# Tuning a nanobody against a dinitrogenase cofactor biosynthesis protein

The target is a bacterial dinitrogenase iron-molybdenum cofactor biosynthesis domain-containing protein.

Target sequence: MKFAFLILGDFNEKTDRALIHGGSAQIIGVADMEEAVHVAKELCTKGIGCIELCGAFGEKGARRIIEATGNTIPIGYITHLAEQDGVYKAAFSN

Starting nanobody binder, numbered sequentially along the chain: QVQLQESGGGLVQAGGSLTLSCAVSGLTGRLYTMGWFRQAPGKEREFVAAINVALDETYYTDSVKGRFTISRDNAKNTVFLQMNSLKPEDTAVYYCAAGTRPLGDLPGDPDWYSYWGQGTQVTVSS

The predicted pose of the binder on its target:
Amino acid sequence: MKFAFLILGDFNEKTDRALIHGGSAQIIGVADMEEAVHVAKELCTKGIGCIELCGAFGEKGARRIIEATGNTIPIGYITHLAEQDGVYKAAFSN
Amino acid sequence: QVQLQESGGGLVQAGGSLTLSCAVSGLTGRLYTMGWFRQAPGKEREFVAAINVALDETYYTDSVKGRFTISRDNAKNTVFLQMNSLKPEDTAVYYCAAGTRPLGDLPGDPDWYSYWGQGTQVTVSS
């Protein structure tokens, strides 16, 4: 199964890509939802098996990607355990 | 330095409308979230509405859903809060806030916002 991880941030989807294990896994940085939708559709045309989204996408962002890919492949997004809320705030508050 | 300037506050009759705006200047990094919070006398500051500008997603506290609309202009440095069907309980100082981190699910937590405006008074009379 081929899978991809999308991360949201100050990225360019054309250049911020990395492949591992002969291309069976890849990570792609996207700048916004427009780039994320474009990349997700491209991956689907190339036979991707699963797309994982970083936590910055949230539930609403994940639903948008599910819609863009026709709800035909696994789309997940990262969450964290509730007891990690304080750790996340400390790491991302500044 | 980053500055947020609210405008559009004032006195309005119950059932009336106001539009608040917030201009952001001096930002050298990327803006990911704009939000509105409010604080009534004797109460804690509470979340009103937010927009995630990277995902183009909006969020509202329950008490304002269907009455308030958050939006931004194409220049992406100004956010608006359209407040319709105003009630006396909407009376508060309204604060604009800006977040520079790409966190999608926490728009209601003030700790995630890096910059704050000085506030604009909204008073809704009966």
């Amino acid at each position: 199964m081929k899978f991809a991880f999308l991360i949201l941030g100050d990225f360019n989807e054309k250049t911020d890509r990395a492949l591992i294990h002969g291309g069976s896994a890849q990570i792609i940085g996207v700048a916004d939802m427009e780039e994320a939708v474009h990349v997700a559709k491209e991956l689907c045309t190339k036979g991707i098996g699963c797309i994982e989204l970083c936590g910055a996408f949230g539930e609403k962002g994940a639903r948008r990607i599910i819609e863009a890919t026709g709800n035909t492949i696994p789309i997940g997004y990262i969450t964290h355990l509730a007891e990690q809320d304080g750790v996340y705030k400390a790491a991302f508050s500044n | 330095q980053v500055q947020l300037q609210e405008s559009g506050g004032g006195l309005v009759q119950a059932g009336g409308s106001l539009t608040l705006s917030c201009a952001v200047s001096g930002l050298t990094g990327r803006l990911y979230t704009m939000g509105w919070f409010r604080q009534a006398p004797g109460k804690e500051r509470e979340f009103v509405a937010a927009i995630n500008v990277a995902l183009d997603e909006t969020y509202y506290t329950d008490s304002v859903k269907g009455r308030f609309t958050i939006s931004r202009d194409n220049a992406k440095n100004t956010v608006f809060l359209q407040m319709n069907s105003l009630k006396p309980e909407d009376t508060a100082v309204y604060y604009c806030a800006a977040g520079t981190r790409p966190l999608g699910d926490l728009p209601g937590d003030p700790d995630w916002y890096s910059y704050w405006g000085q506030g604009t008074q909204v008073t809704v009379s009966s």

All structures and binding changes here are computer predictions, not laboratory measurements.

## Variant 1

In the binder's CDR2, Ala54 touches target Leu8 and shares a backbone hydrogen bond with Met33. In CDR3, Arg101 lies against target Phe92 and bonds to its backbone. Would Ala54Tyr with Arg101Met help or hurt?

Result: Help, by prediction. The pose shifts, and Tyr54 covers target Leu8, Gly9 and Asp10, hydrogen-bonding to Asp10. Met101 rests against target Lys89 and Phe92. The larger ring and the removal of a positive charge near that lysine may both contribute. This variant becomes the template, the design on which further changes are made.

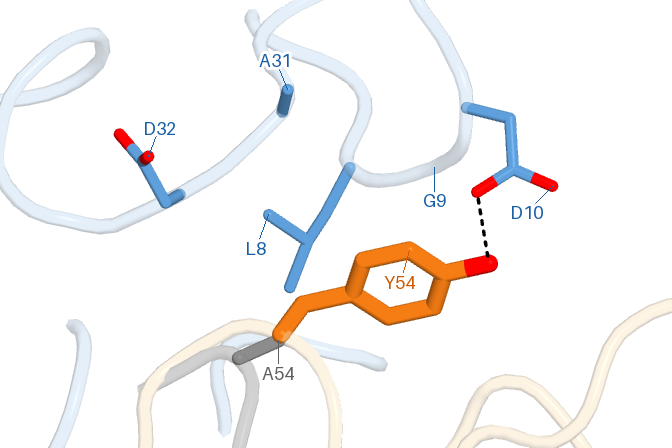
Ala54Tyr near target Leu8, Gly9 and Asp10, with the old side chain gray, the new one orange and target residues blue. Throughout, dashed lines are the polar contacts of just the one model drawn; the description keeps to bonds found in a majority of the models.

## Variant 2

Binder Asp111 forms a salt bridge with target Lys89, while Ser114 grazes Phe92 and Ser93. Would skipping Asp111Tyr with Ser114Tyr mean missing a better binder?

Result: No, predicted binding is about the same. Tyr111 contacts target Asp85 and Lys89, and Tyr114 meets Ser93. This packing may offset the lost salt bridge. The template stays.

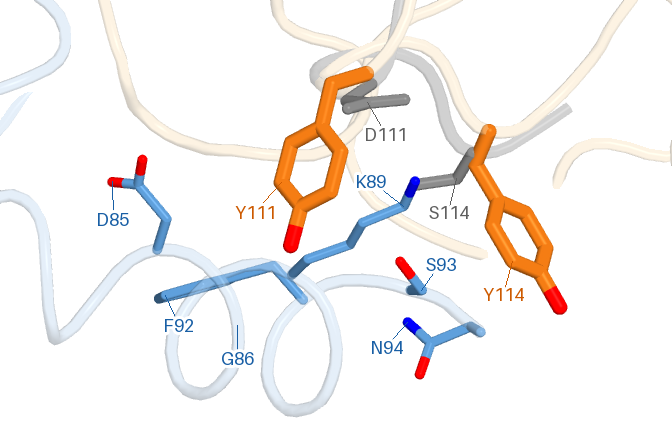
Asp111Tyr and Ser114Tyr near target Asp85, Lys89 and Ser93.

## Variant 3

Binder Glu57 leans on target Lys60. Pro102 touches target Phe92 and makes a backbone hydrogen bond with Ala56. Does Glu57His with Pro102Trp retain, exceed or fall short of the template's binding?

Result: It falls far short in the prediction, with no reliable pose to inspect. Replacing a compact, rigid proline with tryptophan could disrupt CDR3, though the histidine may share the blame.

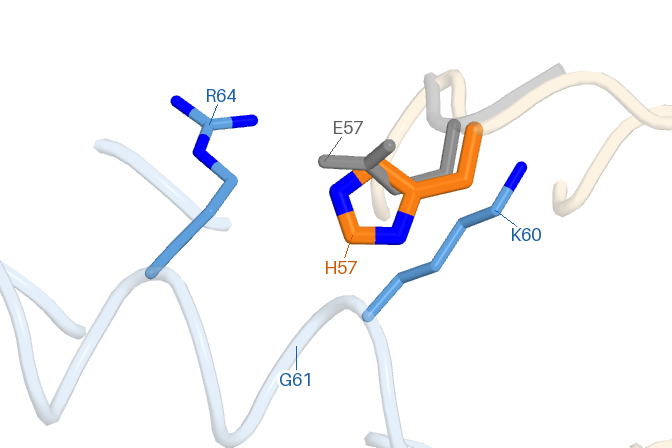
Glu57His near target Lys60, Gly61 and Arg64.

## Variant 4

Tyr32, in the binder's CDR1, touches target Ala56 and bonds to the Leu8 backbone. Binder Leu103 sits against target His80 and Tyr88. Might Tyr32Ser with Leu103Thr bind more poorly?

Result: Yes, poorer binding is expected. Ser32 holds no lasting contact, Thr103 only brushes target Gly55 and Ala56, and binder Tyr54 loses its bond to Asp10. Both smaller, polar replacements probably leave target surface uncovered.

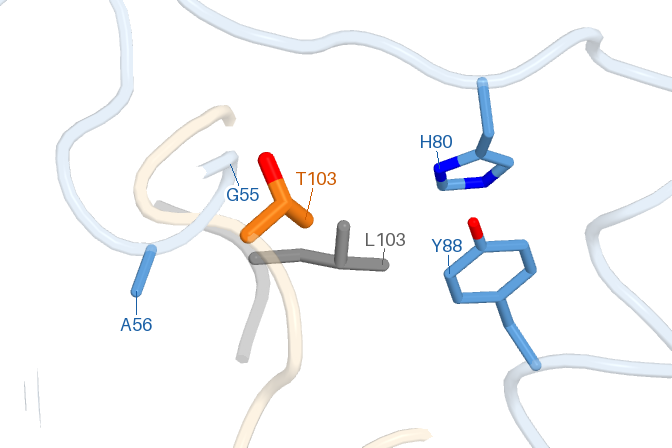
Leu103Thr near target Gly55, Ala56, His80 and Tyr88.

## Variant 5

Binder Leu103 spans target His80 and Tyr88. Asp105 touches target Gly58 and Tyr77, and hydrogen-bonds to Tyr77 and the Glu59 backbone. How does Leu103Ile with Asp105Ser compare with the template?

Result: It probably underperforms. Ile103 keeps target His80 but loses Tyr88, and Ser105 keeps only the Glu59 bond. Isoleucine branches closer to the backbone and serine is shorter than aspartate, so both may lack the necessary reach.

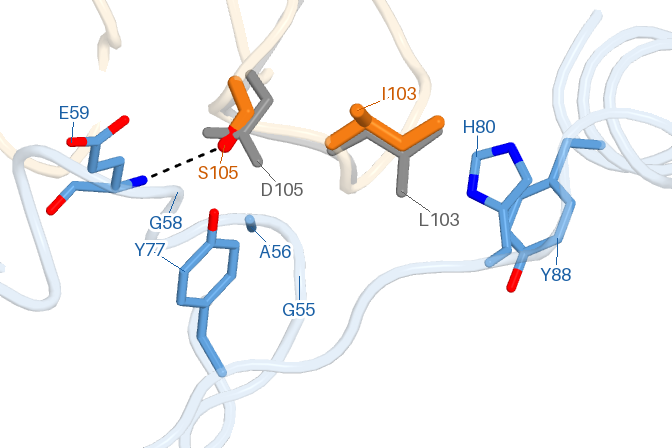
Leu103Ile and Asp105Ser near target Glu59, Tyr77, His80 and Tyr88.

## Variant 6

Binder Gly104 shares a backbone hydrogen bond with target Gly55, while Tyr115 just reaches Asn94. Would Gly104Leu with Tyr115Trp help or hurt?

Result: Hurt, and badly, by prediction. No dependable pose emerges. Glycine lets two backbones approach closely, so leucine may not fit, although its effect cannot be separated from the tryptophan's.

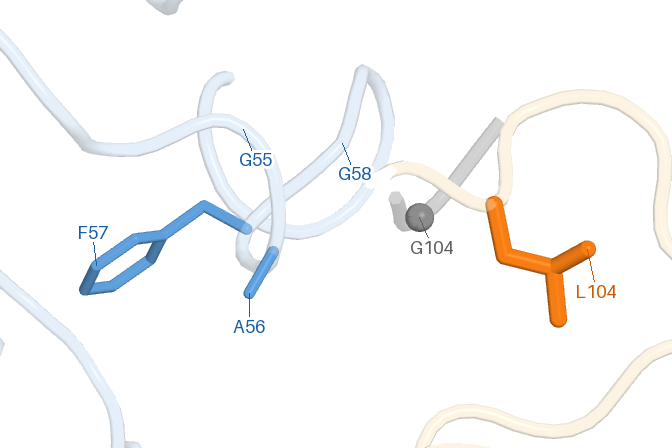
Gly104Leu near target Gly55, Ala56 and Gly58.

## Variant 7

Binder Thr33, in CDR1, has no consistent target contact, and Glu57 rests on target Lys60. Would passing over Thr33Val with Glu57Ile mean missing a better binder?

Result: Yes, keep it; it is predicted to bind better. Ile57 retains target Lys60 and adds Met33, suggesting that a hydrophobic side chain suits the methionine and the lysine's carbon stem. Val33 makes no lasting contact, but could help indirectly. Both changes enter the template.

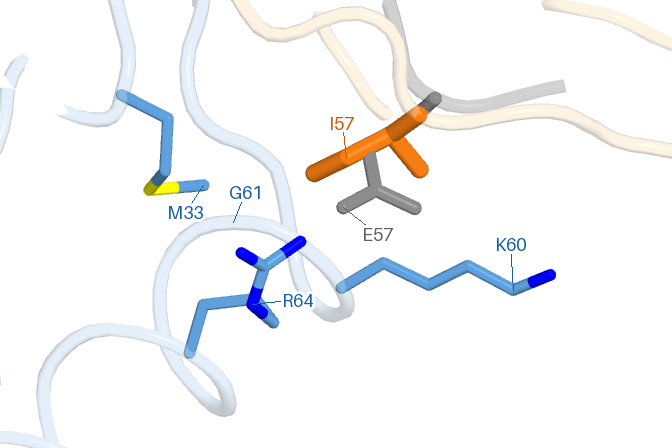
Glu57Ile near target Met33, Lys60 and Arg64.

## Variant 8

Binder Trp112 lies across target His80, Asp85, Tyr88 and Lys89, while Ser114 skims Phe92 and Ser93. Does Trp112Leu with Ser114Asn retain, exceed or fall short of the template's binding?

Result: It roughly retains it, by prediction. Leu112 loses steady contact, but Asn114 hydrogen-bonds to target Ser93 and the Lys89 backbone. Binder Met101 also gains target Tyr88, and Tyr115 gains Ser93. These additions may compensate for the missing ring. The template stays.

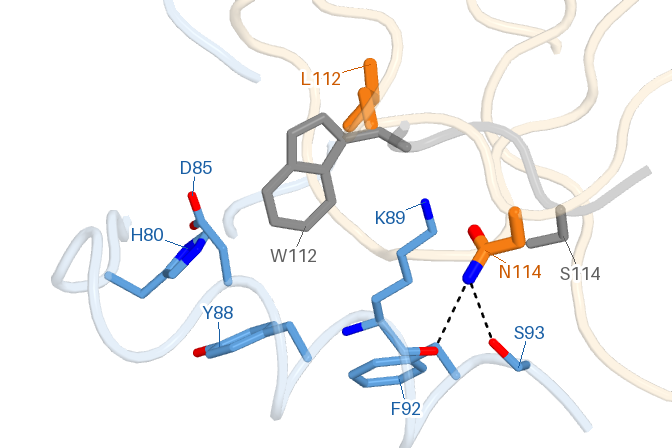
Trp112Leu and Ser114Asn near target His80, Tyr88, Lys89 and Ser93.

## Variant 9

Binder Met101 covers target Lys89 and Phe92, and Leu103 meets His80 and Tyr88. Might Met101Glu with Leu103His bind more poorly?

Result: Yes, weaker binding is expected. Glu101 touches only target Phe92, forming no salt bridge with Lys89, and His103 touches only His80. This largely aromatic patch seems to prefer nonpolar partners.

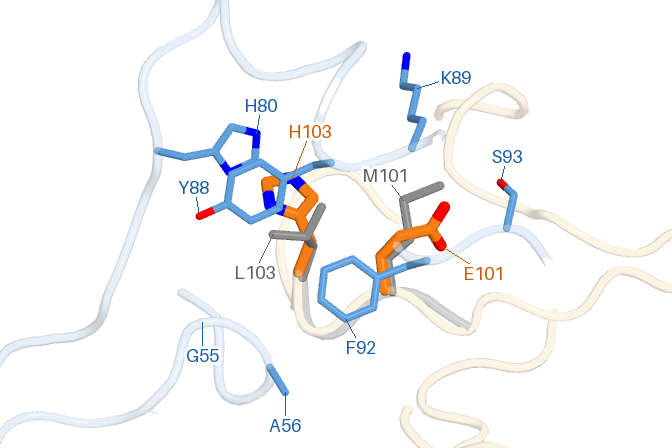
Met101Glu and Leu103His near target His80, Tyr88, Lys89 and Phe92.

## Variant 10

Binder Tyr54 covers target Leu8 through Asp10, Trp112 lies against His80, Asp85, Tyr88 and Lys89, and Ser114 brushes Phe92 and Ser93. How do Tyr54Thr, Trp112Asp and Ser114Tyr together compare with the template?

Result: They probably underperform by a wide margin, and the complex cannot be modelled reliably. Removing large rings from both CDR2 and CDR3 is a plausible cause, and Asp112 could also be repelled by target Asp85.

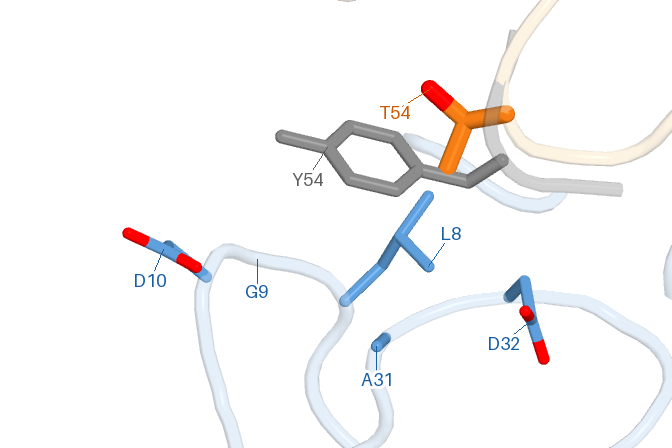
Tyr54Thr near target Leu8, Gly9 and Asp10.

## Variant 11

Binder Ile57 touches target Met33 and Lys60. Pro102 contacts target Ala56 and Phe92, with a backbone bond to Ala56. Would Ile57Asp with Pro102Arg help or hurt?

Result: Hurt, with a large predicted loss. Asp57 gains a salt bridge with target Arg64 but gives up Met33. Arg102 bonds to the target's Leu8 backbone but loses Ala56, as does binder Asn52. The new polar links apparently cannot replace the close fit.

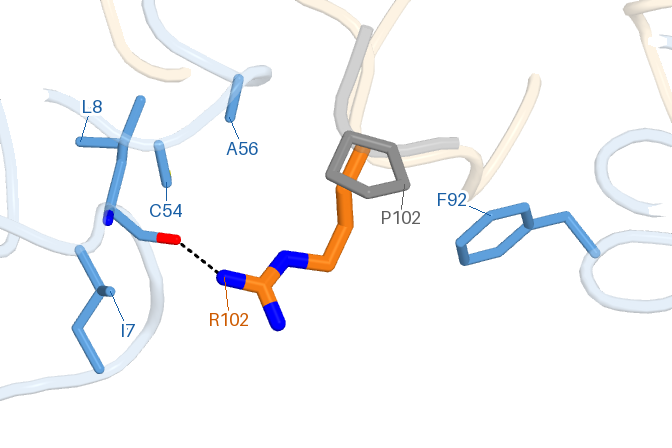
Pro102Arg near target Leu8, Ala56 and Phe92.

## Variant 12

Binder Tyr59 leans on target Lys60, and Gly104 bonds to the Gly55 backbone. Would leaving out Tyr59Glu with Gly104Arg mean missing a better binder?

Result: No, drop it; predicted binding declines sharply. Glu59 forms a salt bridge with target Lys60, but Arg104 trades the Gly55 bond for contact with His80. Binder Leu103 loses target His80 and Tyr88, and Ile57 loses Met33. The bulky arginine may displace its loop.

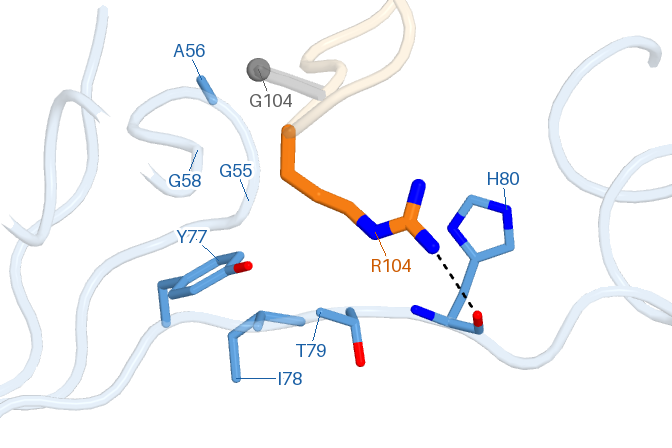
Gly104Arg near target Gly55, Tyr77 and His80.

## Variant 13

Binder Tyr54 lies along target Leu8, Gly9 and Asp10, bonding to Asp10, while Gly104 pairs with the Gly55 backbone. Does Tyr54Lys with Gly104Ala retain, exceed or fall short of the template's binding?

Result: It is predicted to fall short. Lys54 keeps target Leu8 and Gly9 and gains a backbone bond with Met33, but loses Asp10 despite their opposite charges. Ala104 preserves the Gly55 bond, yet neighboring Asp105 loses target Tyr77. Even a methyl group may nudge this loop.

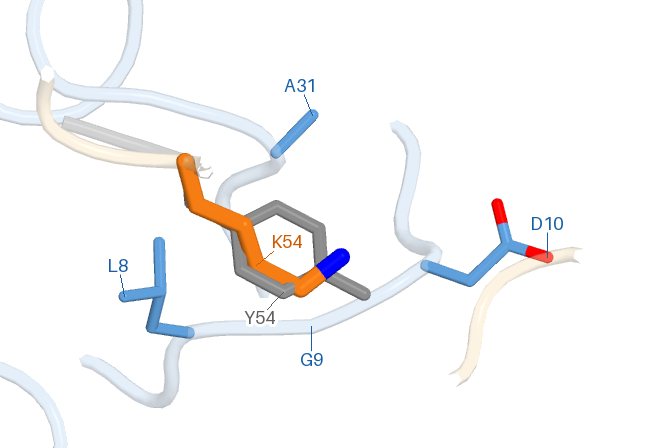
Tyr54Lys near target Leu8, Gly9 and Asp10.

## Variant 14

Binder Asn52 and Gly104 hydrogen-bond to the backbones of target Ala56 and Gly55, respectively. Might Asn52Asp with Gly104Ser bind more poorly?

Result: Yes, much poorer binding is expected. Both bonds disappear, along with binder Pro102's bond to Ala56. Aspartate lacks asparagine's hydrogen-bond donor, and serine adds bulk where space seems scarce. A new salt bridge from binder Arg30 to target Asp10 does not rescue the variant.

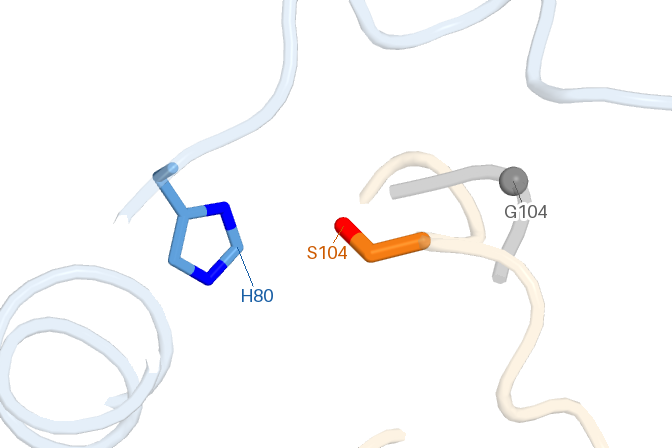
Gly104Ser near target His80, with the old binder laid onto the new pose.

## Variant 15

Binder Tyr32 rests on target Ala56, and Trp112 covers His80, Asp85, Tyr88 and Lys89. How does Tyr32Gln with Trp112Gln compare with the template?

Result: It probably does far worse, yielding no trustworthy pose. Flexible, polar glutamines likely cannot replace both broad rings. Leucine was tolerated at 112, but with Tyr32 intact and Asn114 adding bonds.

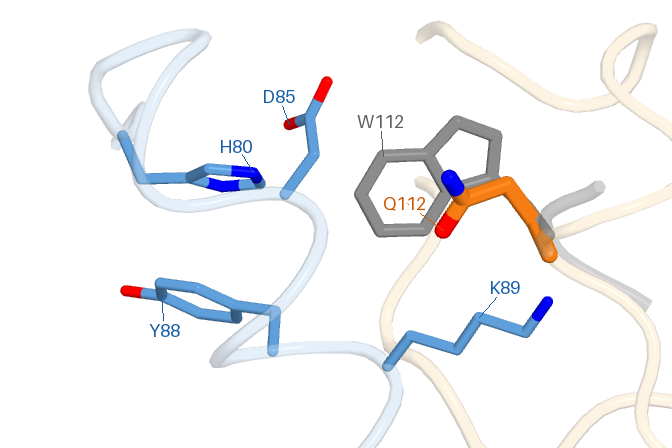
Trp112Gln near target His80, Asp85, Tyr88 and Lys89.

## Variant 16

Binder Leu55 nestles against target Leu8, Met33 and Phe57. Thr100 bonds to the target's Phe92 backbone, and Met101 touches Lys89 and Phe92. Would Leu55Ile, Thr100Asp and Met101Leu together help or hurt?

Result: Hurt, by prediction. Ile55 keeps the leucine's partners and adds target Asp32, while Leu101 swaps Lys89 for Tyr88. Asp100 loses the Phe92 bond, perhaps because it has no hydroxyl to donate one. Binder Ile57 also loses target Met33, and Trp112 loses His80, so the cost may be spread out.

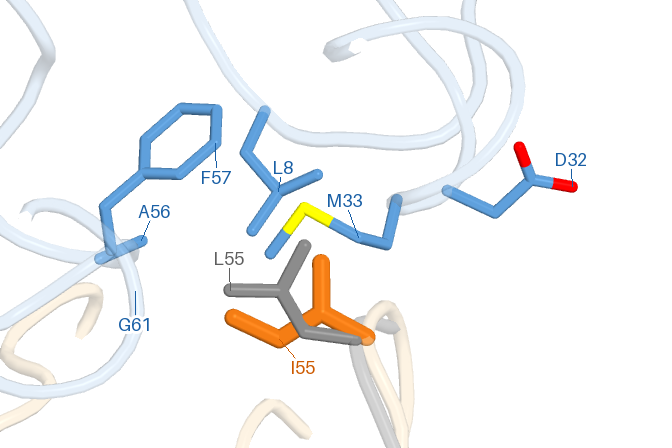
Leu55Ile near target Leu8, Asp32, Met33 and Phe57.

## Variant 17

Binder Gly99, in CDR3, has no lasting target contact. Asp111 forms a salt bridge with target Lys89, and Ser114 grazes Phe92 and Ser93. Would omitting the variant with Gly99Ser, Asp111Tyr and Ser114Asn mean missing a better binder?

Result: Yes, keep it; predicted binding improves. Tyr111 lies against target Lys89, with a backbone hydrogen bond to it. Binder Met101 gains target Ser93, and Tyr32 bonds to the Leu8 backbone. Ser99 stays off the target and Asn114 only brushes Ser93. Tyr111 and Asn114 each appeared earlier in variants that merely matched their templates, so the contacts do not fully explain the gain. All three changes are kept.

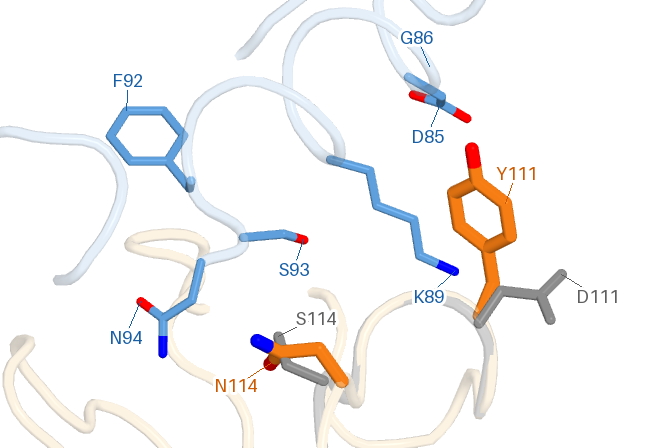
Asp111Tyr and Ser114Asn near target Asp85, Lys89 and Ser93.

## What the predictions favor

Variant 17 is the best overall, with a confidently modelled interface and far better predicted binding than the start. It carries Thr33Val, Ala54Tyr, Glu57Ile, Gly99Ser, Arg101Met, Asp111Tyr and Ser114Asn.

Final sequence: QVQLQESGGGLVQAGGSLTLSCAVSGLTGRLYVMGWFRQAPGKEREFVAAINVYLDITYYTDSVKGRFTISRDNAKNTVFLQMNSLKPEDTAVYYCAASTMPLGDLPGDPYWYNYWGQGTQVTVSS

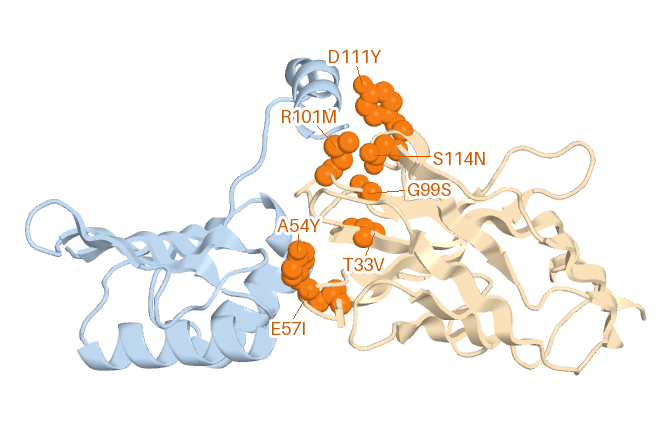
The final complex, with the target pale blue, the binder pale orange and side chains that differ from the start as orange spheres.

Because changes came in groups, preferences at single positions are inferences. In CDR2, the predictions favor tyrosine at 54 over target Leu8 through Asp10, with hydrophobic Leu55 and Ile57 around target Met33, Phe57 and Lys60.

At the target's Gly55 and Ala56, they favor a close fit: binder Tyr32 for packing, Asn52 as a hydrogen-bond donor, and compact Pro102 and Gly104 for backbone pairing. Binder Asp105 reaches target Tyr77, despite sitting near the like-charged Glu59.

Along target His80, Tyr88, Lys89 and Phe92, they favor nonpolar or aromatic side chains, namely Met101, Leu103, Tyr111 and Trp112, with Thr100 bonding to the Phe92 backbone.

The predictions argue against any side chain at binder position 104, bulk at 102, replacements at 103 that lose target Tyr88, and polar substitutes for the rings at 32, 54 and 112. New salt bridges appear not to repay the loss of packing and backbone hydrogen bonds on this target.